# Fitting a nanobody to ferredoxin

How does a binder grip a surface that offers so few handles? This site on ferredoxin, a small electron-carrying protein, is rich in glycine and alanine, with an acidic side chain nearby. Any partner must suit both its shape and its chemistry.

Target sequence: MGKYKLEHDRPNCIGCGACAAVCPEFWEMVEDGKSDIKGAPTRSDHWQEAEFDEKDFEGNKEAADACPVNVIHITNKETGEKVI

Starting nanobody: QVQLQESGGGLVQAGGSLRLSCAASGRTSSILAMGWFRQAPGKEREFVAAIIWFAGVTKYVDSVKGRFTISRDNSKNTVYLEMNSLKPEDTAVYYCGAIVDYRYRITREEAYDYWGQGTQVTVSS

Predicted structure:
Amino acid sequence: MGKYKLEHDRPNCIGCGACAAVCPEFWEMVEDGKSDIKGAPTRSDHWQEAEFDEKDFEGNKEAADACPVNVIHITNKETGEKVI
Amino acid sequence: QVQLQESGGGLVQAGGSLRLSCAASGRTSSILAMGWFRQAPGKEREFVAAIIWFAGVTKYVDSVKGRFTISRDNSKNTVYLEMNSLKPEDTAVYYCGAIVDYRYRITREEAYDYWGQGTQVTVSS
Repeated sequence: MGKYKLEHDRPNCIGCGACAAVCPEFWEMVEDGKSDIKGAPTRSDHWQEAEFDEKDFEGNKEAADACPVNVIHITNKETGEKVI
Repeated sequence: QVQLQESGGGLVQAGGSLRLSCAASGRTSSILAMGWFRQAPGKEREFVAAIIWFAGVTKYVDSVKGRFTISRDNSKNTVYLEMNSLKPEDTAVYYCGAIVDYRYRITREEAYDYWGQGTQVTVSS
């Protein structure tokens, strides 16, 4: 079970590609021009959700920081802290 | 299907400046990002800087932050590396690379699908 929750407000993604460029282990660009969290289920509100451990924090934080429309969010599941 | 040509290298004294250019031709619409790497004699090719084409987001190796600036000119399909406050340890062959598919992190040379021939930068003390 991952320490961090990774969320993607996909409806508001503009397809810039920055997340996939800096963190291709978790992020890929798909045919509709937006990005996906690899292998993540899509929620009923069309957001995507996944979990990751500390070893992947730097990469996913970098992806979230690079997003020009700030649609990538990270929560520390142990503390409840909304990292971004 | 993408050709890259570097220019602007040369000999410069420590503390000096150079501006490298990398012109892309061919199927340039497929380019997602471009970057600069460098290779000193006997060393592996190392990441210097990259720019993500549509977002304009830049990434730098720590040793060049504040000294080097990567930029682009979309109308000319060209990226630039403005190098200031040059040090002897910056001496290397500088290579331009282009990414057409995000499979590896942009700081890894494996991420780049096309490469230029390289341009020599020599910084004398």

Every structure and outcome here comes from computation, not experiment. Residues are numbered sequentially along each chain, without an antibody numbering scheme. Each step edits the nanobody and is compared with the running best. At first that is the starting design, for which no reliable binding pose is predicted.

## Step 1: Position 104

What happens with phenylalanine in place of Tyr104, in the nanobody's CDR3 loop?

Result: The prediction is essentially unchanged, and the start remains the running best. The edit removes a hydroxyl and keeps the ring. Neither version settles on the target, so there are no contacts to compare.

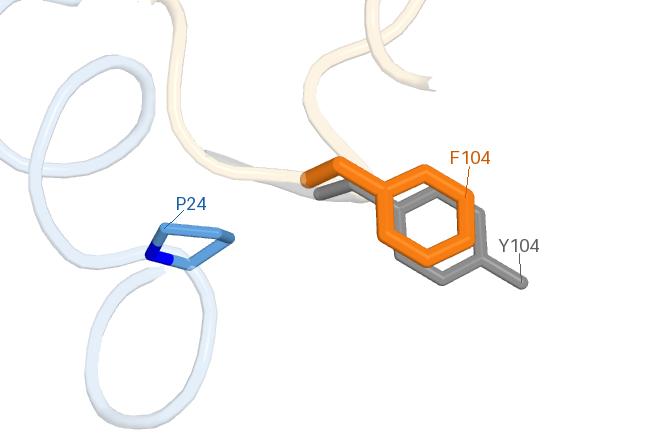
Phenylalanine in place of Tyr104 near target Pro24, with the old side chain gray, the new one orange and target residues blue. Throughout, dashed lines are the polar contacts of just the one model drawn; the text follows the consensus of the predictions, so the two can differ.

## Step 2: Position 102

How does leucine in place of Tyr102, also in CDR3, fare?

Result: It comes out behind in the prediction and is dropped. A branched aliphatic side chain replaces a flat aromatic one, but without a dependable pose, the cause of the loss stays open.

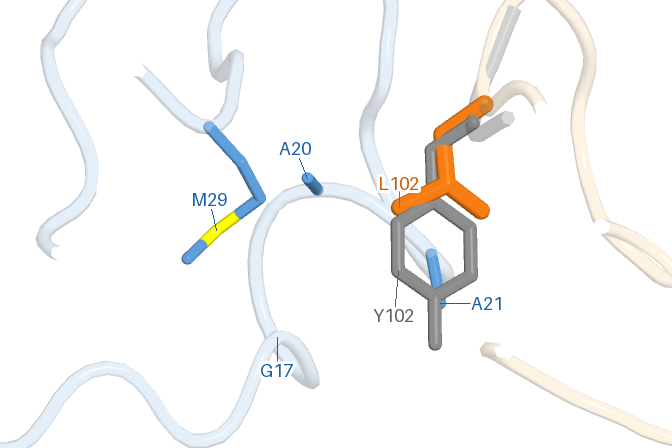
Leucine in place of Tyr102, with target Gly17, Ala20, Ala21 and Met29.

## Step 3: Positions 102 and 105

What about two CDR3 edits, phenylalanine in place of Tyr102 and serine in place of Arg105?

Result: The pair is inferior by the score. It removes a hydroxyl and a positive charge together, and the pose remains uncertain, so neither edit can be singled out.

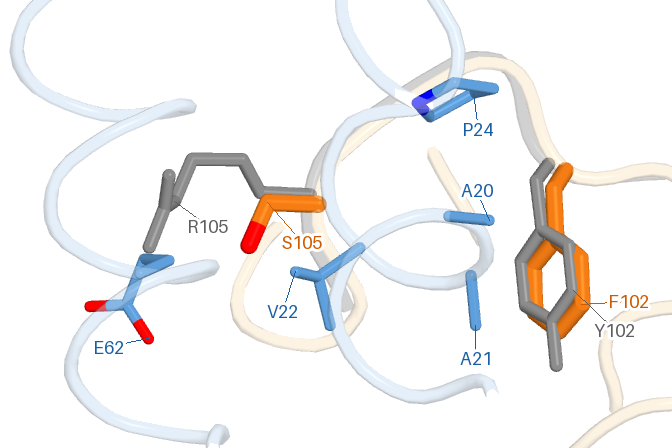
Phenylalanine in place of Tyr102 and serine in place of Arg105, with the old binder overlaid on the new pose beside target Ala20, Ala21, Val22, Pro24 and Glu62.

## Step 4: Position 55

In the CDR2 loop, what does glycine in place of Ala55 do?

Result: The predicted effect is negative. Glycine gives up a methyl group and loosens the backbone, though no trustworthy contacts show whether either matters.

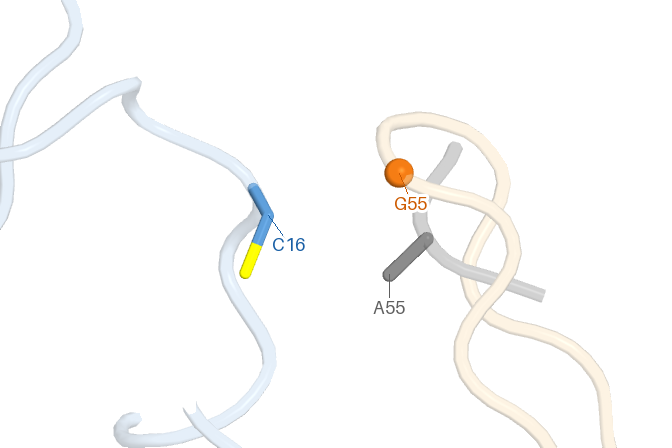
Glycine in place of Ala55, near target Cys16.

## Step 5: Positions 52 and 104

What follows from proline in place of Ile52 in CDR2, together with phenylalanine in place of Tyr104?

Result: This design falls behind in the prediction, again with no settled pose. Phe104 alone was neutral in step 1, so suspicion falls on the proline, which may constrain the loop unfavorably.

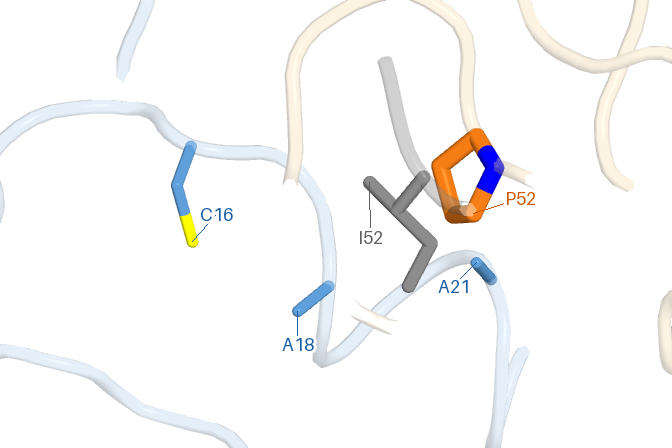
Proline in place of Ile52, with target Cys16, Ala18 and Ala21.

## Step 6: Positions 59 and 106

How does the design respond to tyrosine in place of Lys59 in CDR2 and valine in place of Ile106 in CDR3?

Result: By the score, it is inferior. One edit trades a charge for a ring and the other shortens a nonpolar side chain. No clear pose emerges, and their effects cannot be separated.

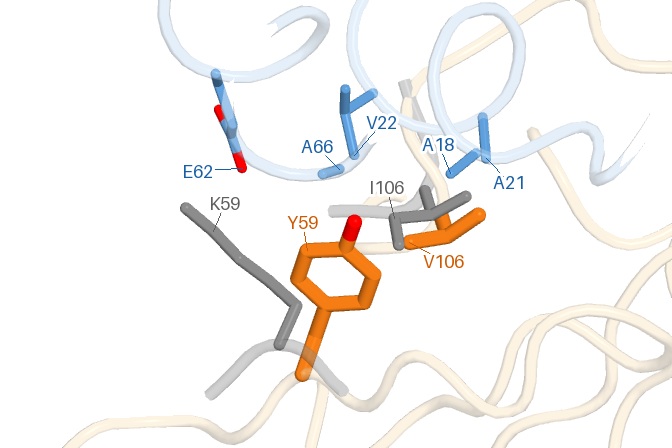
Tyrosine in place of Lys59 and valine in place of Ile106, with target Ala18, Ala21, Val22, Glu62 and Ala66.

## Step 7: Position 102

What does threonine in place of Tyr102 bring?

Result: Its predicted effect is negative, so the start is still the running best. There is no reliable pose to consult, but both leucine and threonine trail tyrosine here, hinting that the large ring is useful.

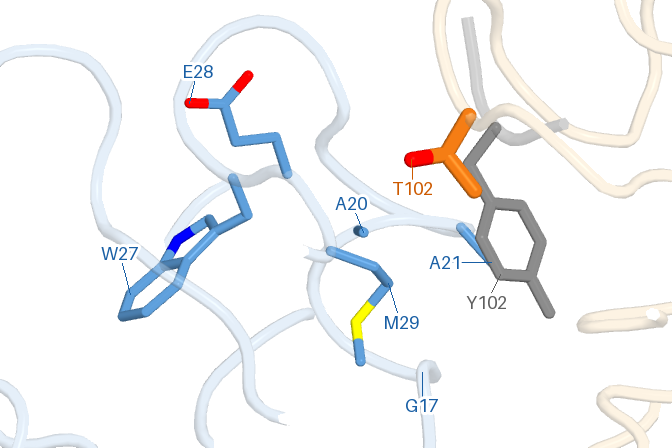
Threonine in place of Tyr102, with target Gly17, Ala20, Ala21, Trp27, Glu28 and Met29.

## Step 8: Positions 52 and 55

What happens in CDR2 with leucine in place of Ile52 and tyrosine in place of Ala55?

Result: The pair comes out ahead in the prediction and becomes the running best. A credible pose now appears. Leu52 rests against the target's Gly17, Ala18 and Ala21, while Tyr55 lies on its loop residues Ile14 and Cys16. Small target side chains plausibly let larger nonpolar groups approach closely, though this step cannot divide the credit.

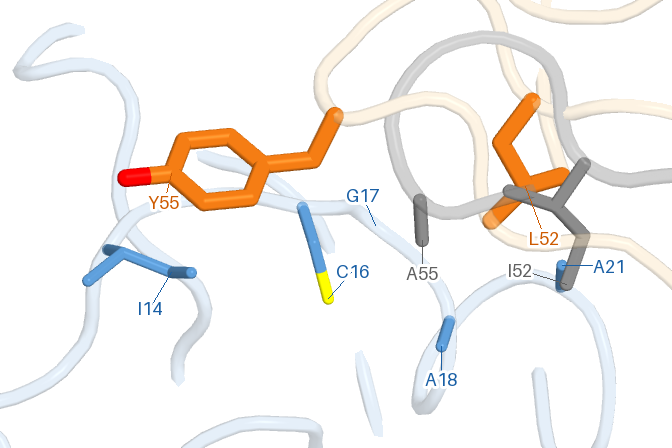
Leucine in place of Ile52 and tyrosine in place of Ala55, with target Ile14, Cys16, Gly17, Ala18 and Ala21.

## Step 9: Position 103

How does phenylalanine in place of Arg103, in CDR3, compare?

Result: It is far inferior by the score and is discarded. Arg103 only grazes the target's Pro24, yet with phenylalanine the whole pose becomes uncertain. So faint a contact does not explain so large a loss.

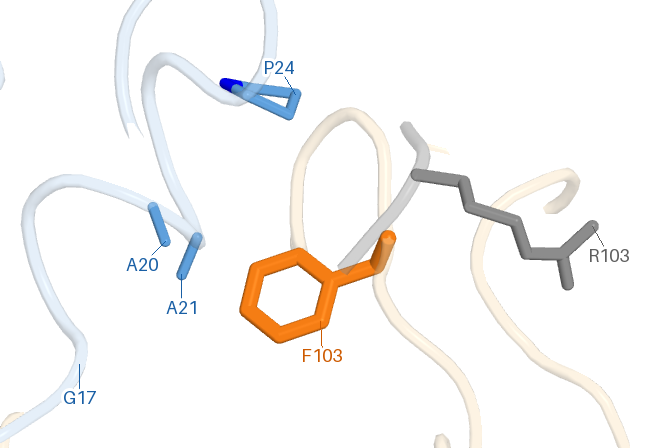
Phenylalanine in place of Arg103, overlaid on the earlier pose with target Gly17, Ala20, Ala21 and Pro24.

## Step 10: Position 55

What does alanine in place of Tyr55 do, with Leu52 retained?

Result: The predicted effect is strongly negative, so Tyr55 stays. Without the ring covering the target's Ile14 and Cys16, no dependable pose remains. This isolates tyrosine's contribution: Leu52 alone does not sustain the gain of step 8.

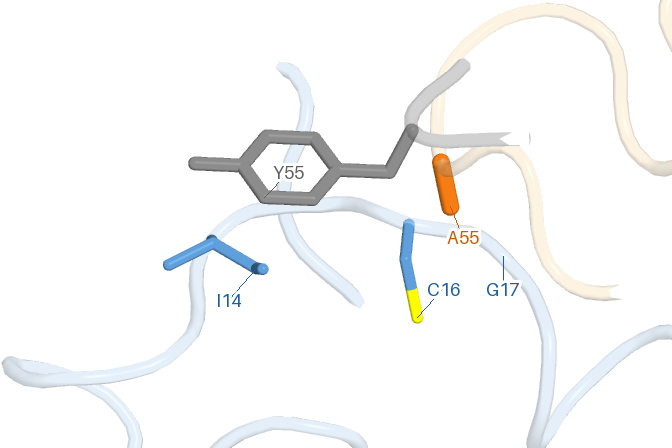
Alanine in place of Tyr55, overlaid on the earlier pose with target Ile14, Cys16 and Gly17.

## Step 11: Position 106

What comes of tyrosine in place of Ile106?

Result: The variant is superior by the score and takes over as the running best. Ile106 touches the target's Ala21 and shares a backbone-to-backbone hydrogen bond with it. Tyrosine keeps both interactions and also reaches Val22, so broader coverage of this nonpolar helix is the likely benefit.

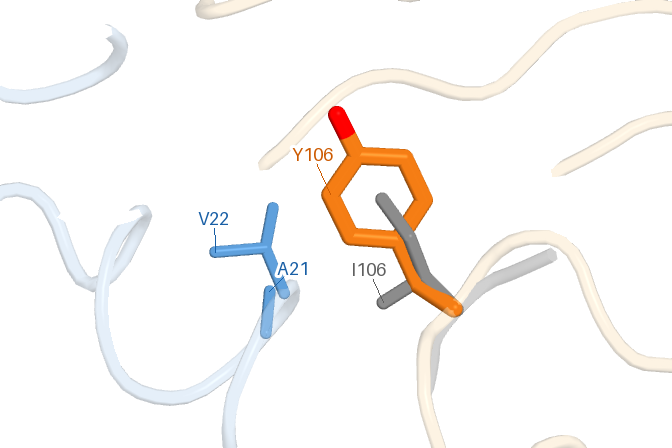
Tyrosine in place of Ile106, with target Ala21 and Val22.

## Step 12: Position 59

How does phenylalanine in place of Lys59 fare?

Result: It comes out far ahead in the prediction and joins the running best. Lysine merely brushes the target's Glu62, whereas phenylalanine nestles against Val22 and Ala66. Nonpolar packing seems worth more here than a loose pairing of charges. The similar tyrosine was part of a loss in step 6, but alongside another edit and in a design with no settled pose.

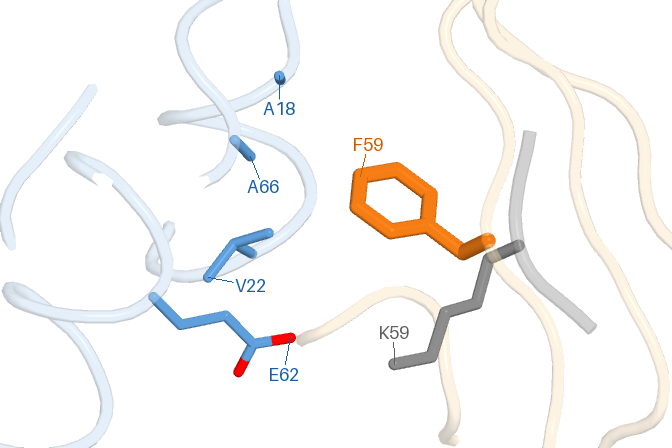
Phenylalanine in place of Lys59, with target Ala18, Val22, Glu62 and Ala66.

## Step 13: Position 55

What is the effect of glycine in place of Tyr55?

Result: The prediction puts it behind, and tyrosine is kept. In the running best, Tyr55 covers the target's Ile14, Gly15 and Cys16 and forms a hydrogen bond to the Ile14 backbone. Glycine holds no lasting contact, which probably accounts for the decline.

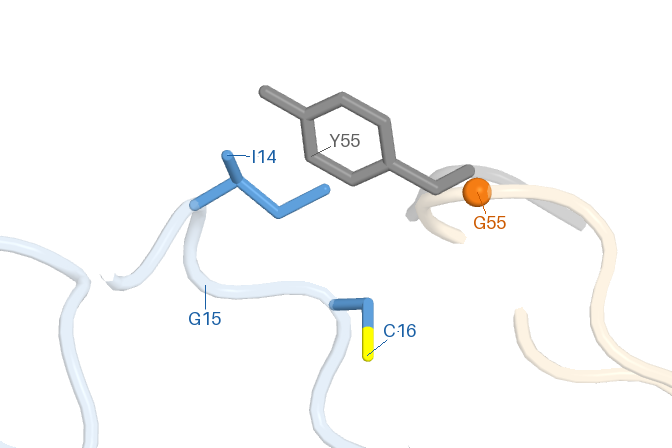
Glycine in place of Tyr55, with target Ile14, Gly15 and Cys16.

## Step 14: Position 57

What about asparagine in place of Val57, in CDR2?

Result: By the score it is far inferior, so valine stays. Asparagine gains a hydrogen bond to the backbone of the target's Ala66 but gives up valine's packing against Cys16, and the nanobody's Leu52 loses touch with Gly17. An amide must shed water to enter an interface, and the new bond apparently cannot repay that cost and the lost packing.

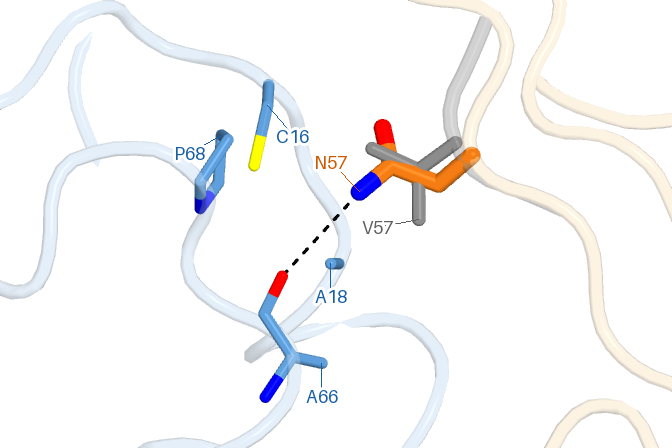
Asparagine in place of Val57, with target Cys16, Ala18, Ala66 and Pro68.

## Step 15: Positions 54 and 55

What follows in CDR2 from tryptophan in place of Phe54 and isoleucine in place of Tyr55?

Result: The predicted effect is large and negative, and neither edit is kept. Phe54 skims the target's Gly15 and Cys16, while tryptophan makes no stable contact. Ile55 retains Cys16 but loses Ile14, Gly15 and the hydrogen bond. That fits the other losses on removing Tyr55, although tryptophan may share the blame.

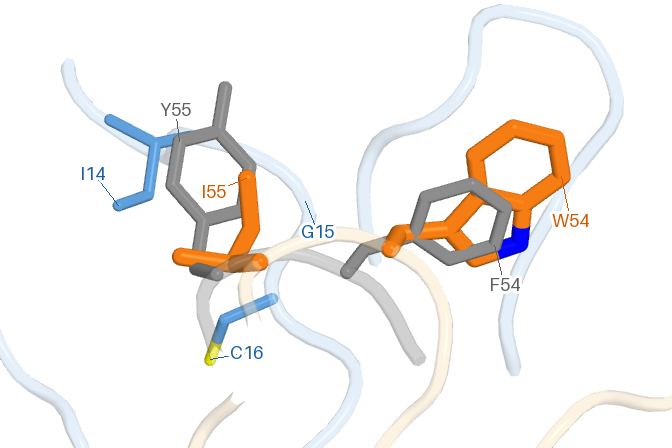
Tryptophan in place of Phe54 and isoleucine in place of Tyr55, with target Ile14, Gly15 and Cys16.

## Step 16: Position 103

How does tryptophan in place of Arg103 compare?

Result: It lands far behind in the prediction and is rejected. As in step 9, a light touch on the target's Pro24 gives way to an unresolved pose. Arginine's charge or flexibility may matter, but the contacts do not reveal why.

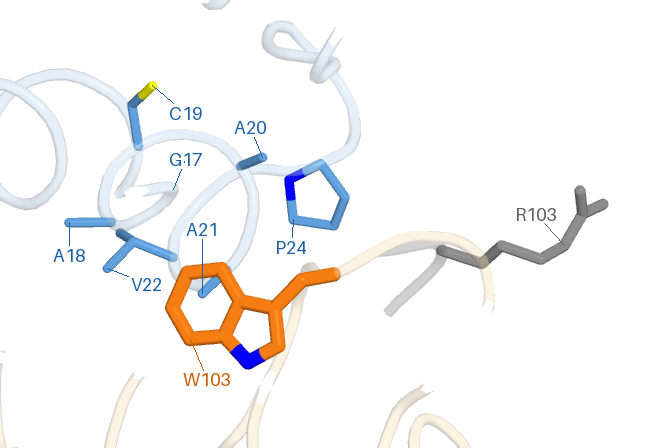
Tryptophan in place of Arg103, overlaid on the earlier pose with target residues Gly17 through Val22 and Pro24.

## What this target wants

The overall best is the design from step 12, carrying Leu52, Tyr55, Phe59 and Tyr106. It is far superior to the start by the score, and its interface is predicted with confidence.

Final nanobody: QVQLQESGGGLVQAGGSLRLSCAASGRTSSILAMGWFRQAPGKEREFVAAILWFYGVTFYVDSVKGRFTISRDNSKNTVYLEMNSLKPEDTAVYYCGAIVDYRYRYTREEAYDYWGQGTQVTVSS

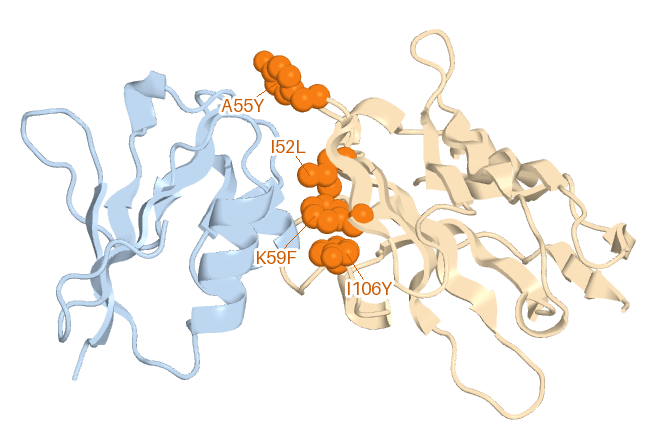
The final complex, with the target pale blue, the binder pale orange and side chains that differ from the start as orange spheres.

The predictions favor nonpolar and aromatic side chains spread over the target's small residues. In CDR2, position 55 prefers tyrosine, which covers target Ile14 through Cys16 and hydrogen-bonds to the backbone. Position 57 suits nonpolar valine against Cys16, and position 59 suits phenylalanine against Val22 and Ala66. Leu52 fits over Gly17, Ala18 and Ala21, though its separate benefit is untested.

In CDR3, the predictions favor tyrosine at 106, spanning target Ala21 and Val22, and at 102, where it lies against Ala20, Ala21 and Met29 in the final model. Arg105 supplies a salt bridge to target Glu62, although it was never changed alone.

The modelled outcomes argue against shrinking the side chain at 55, putting a polar amide at 57, or replacing Tyr102 with leucine or threonine. They also argue against aromatic rings at 103, where arginine is favored despite its slight contact.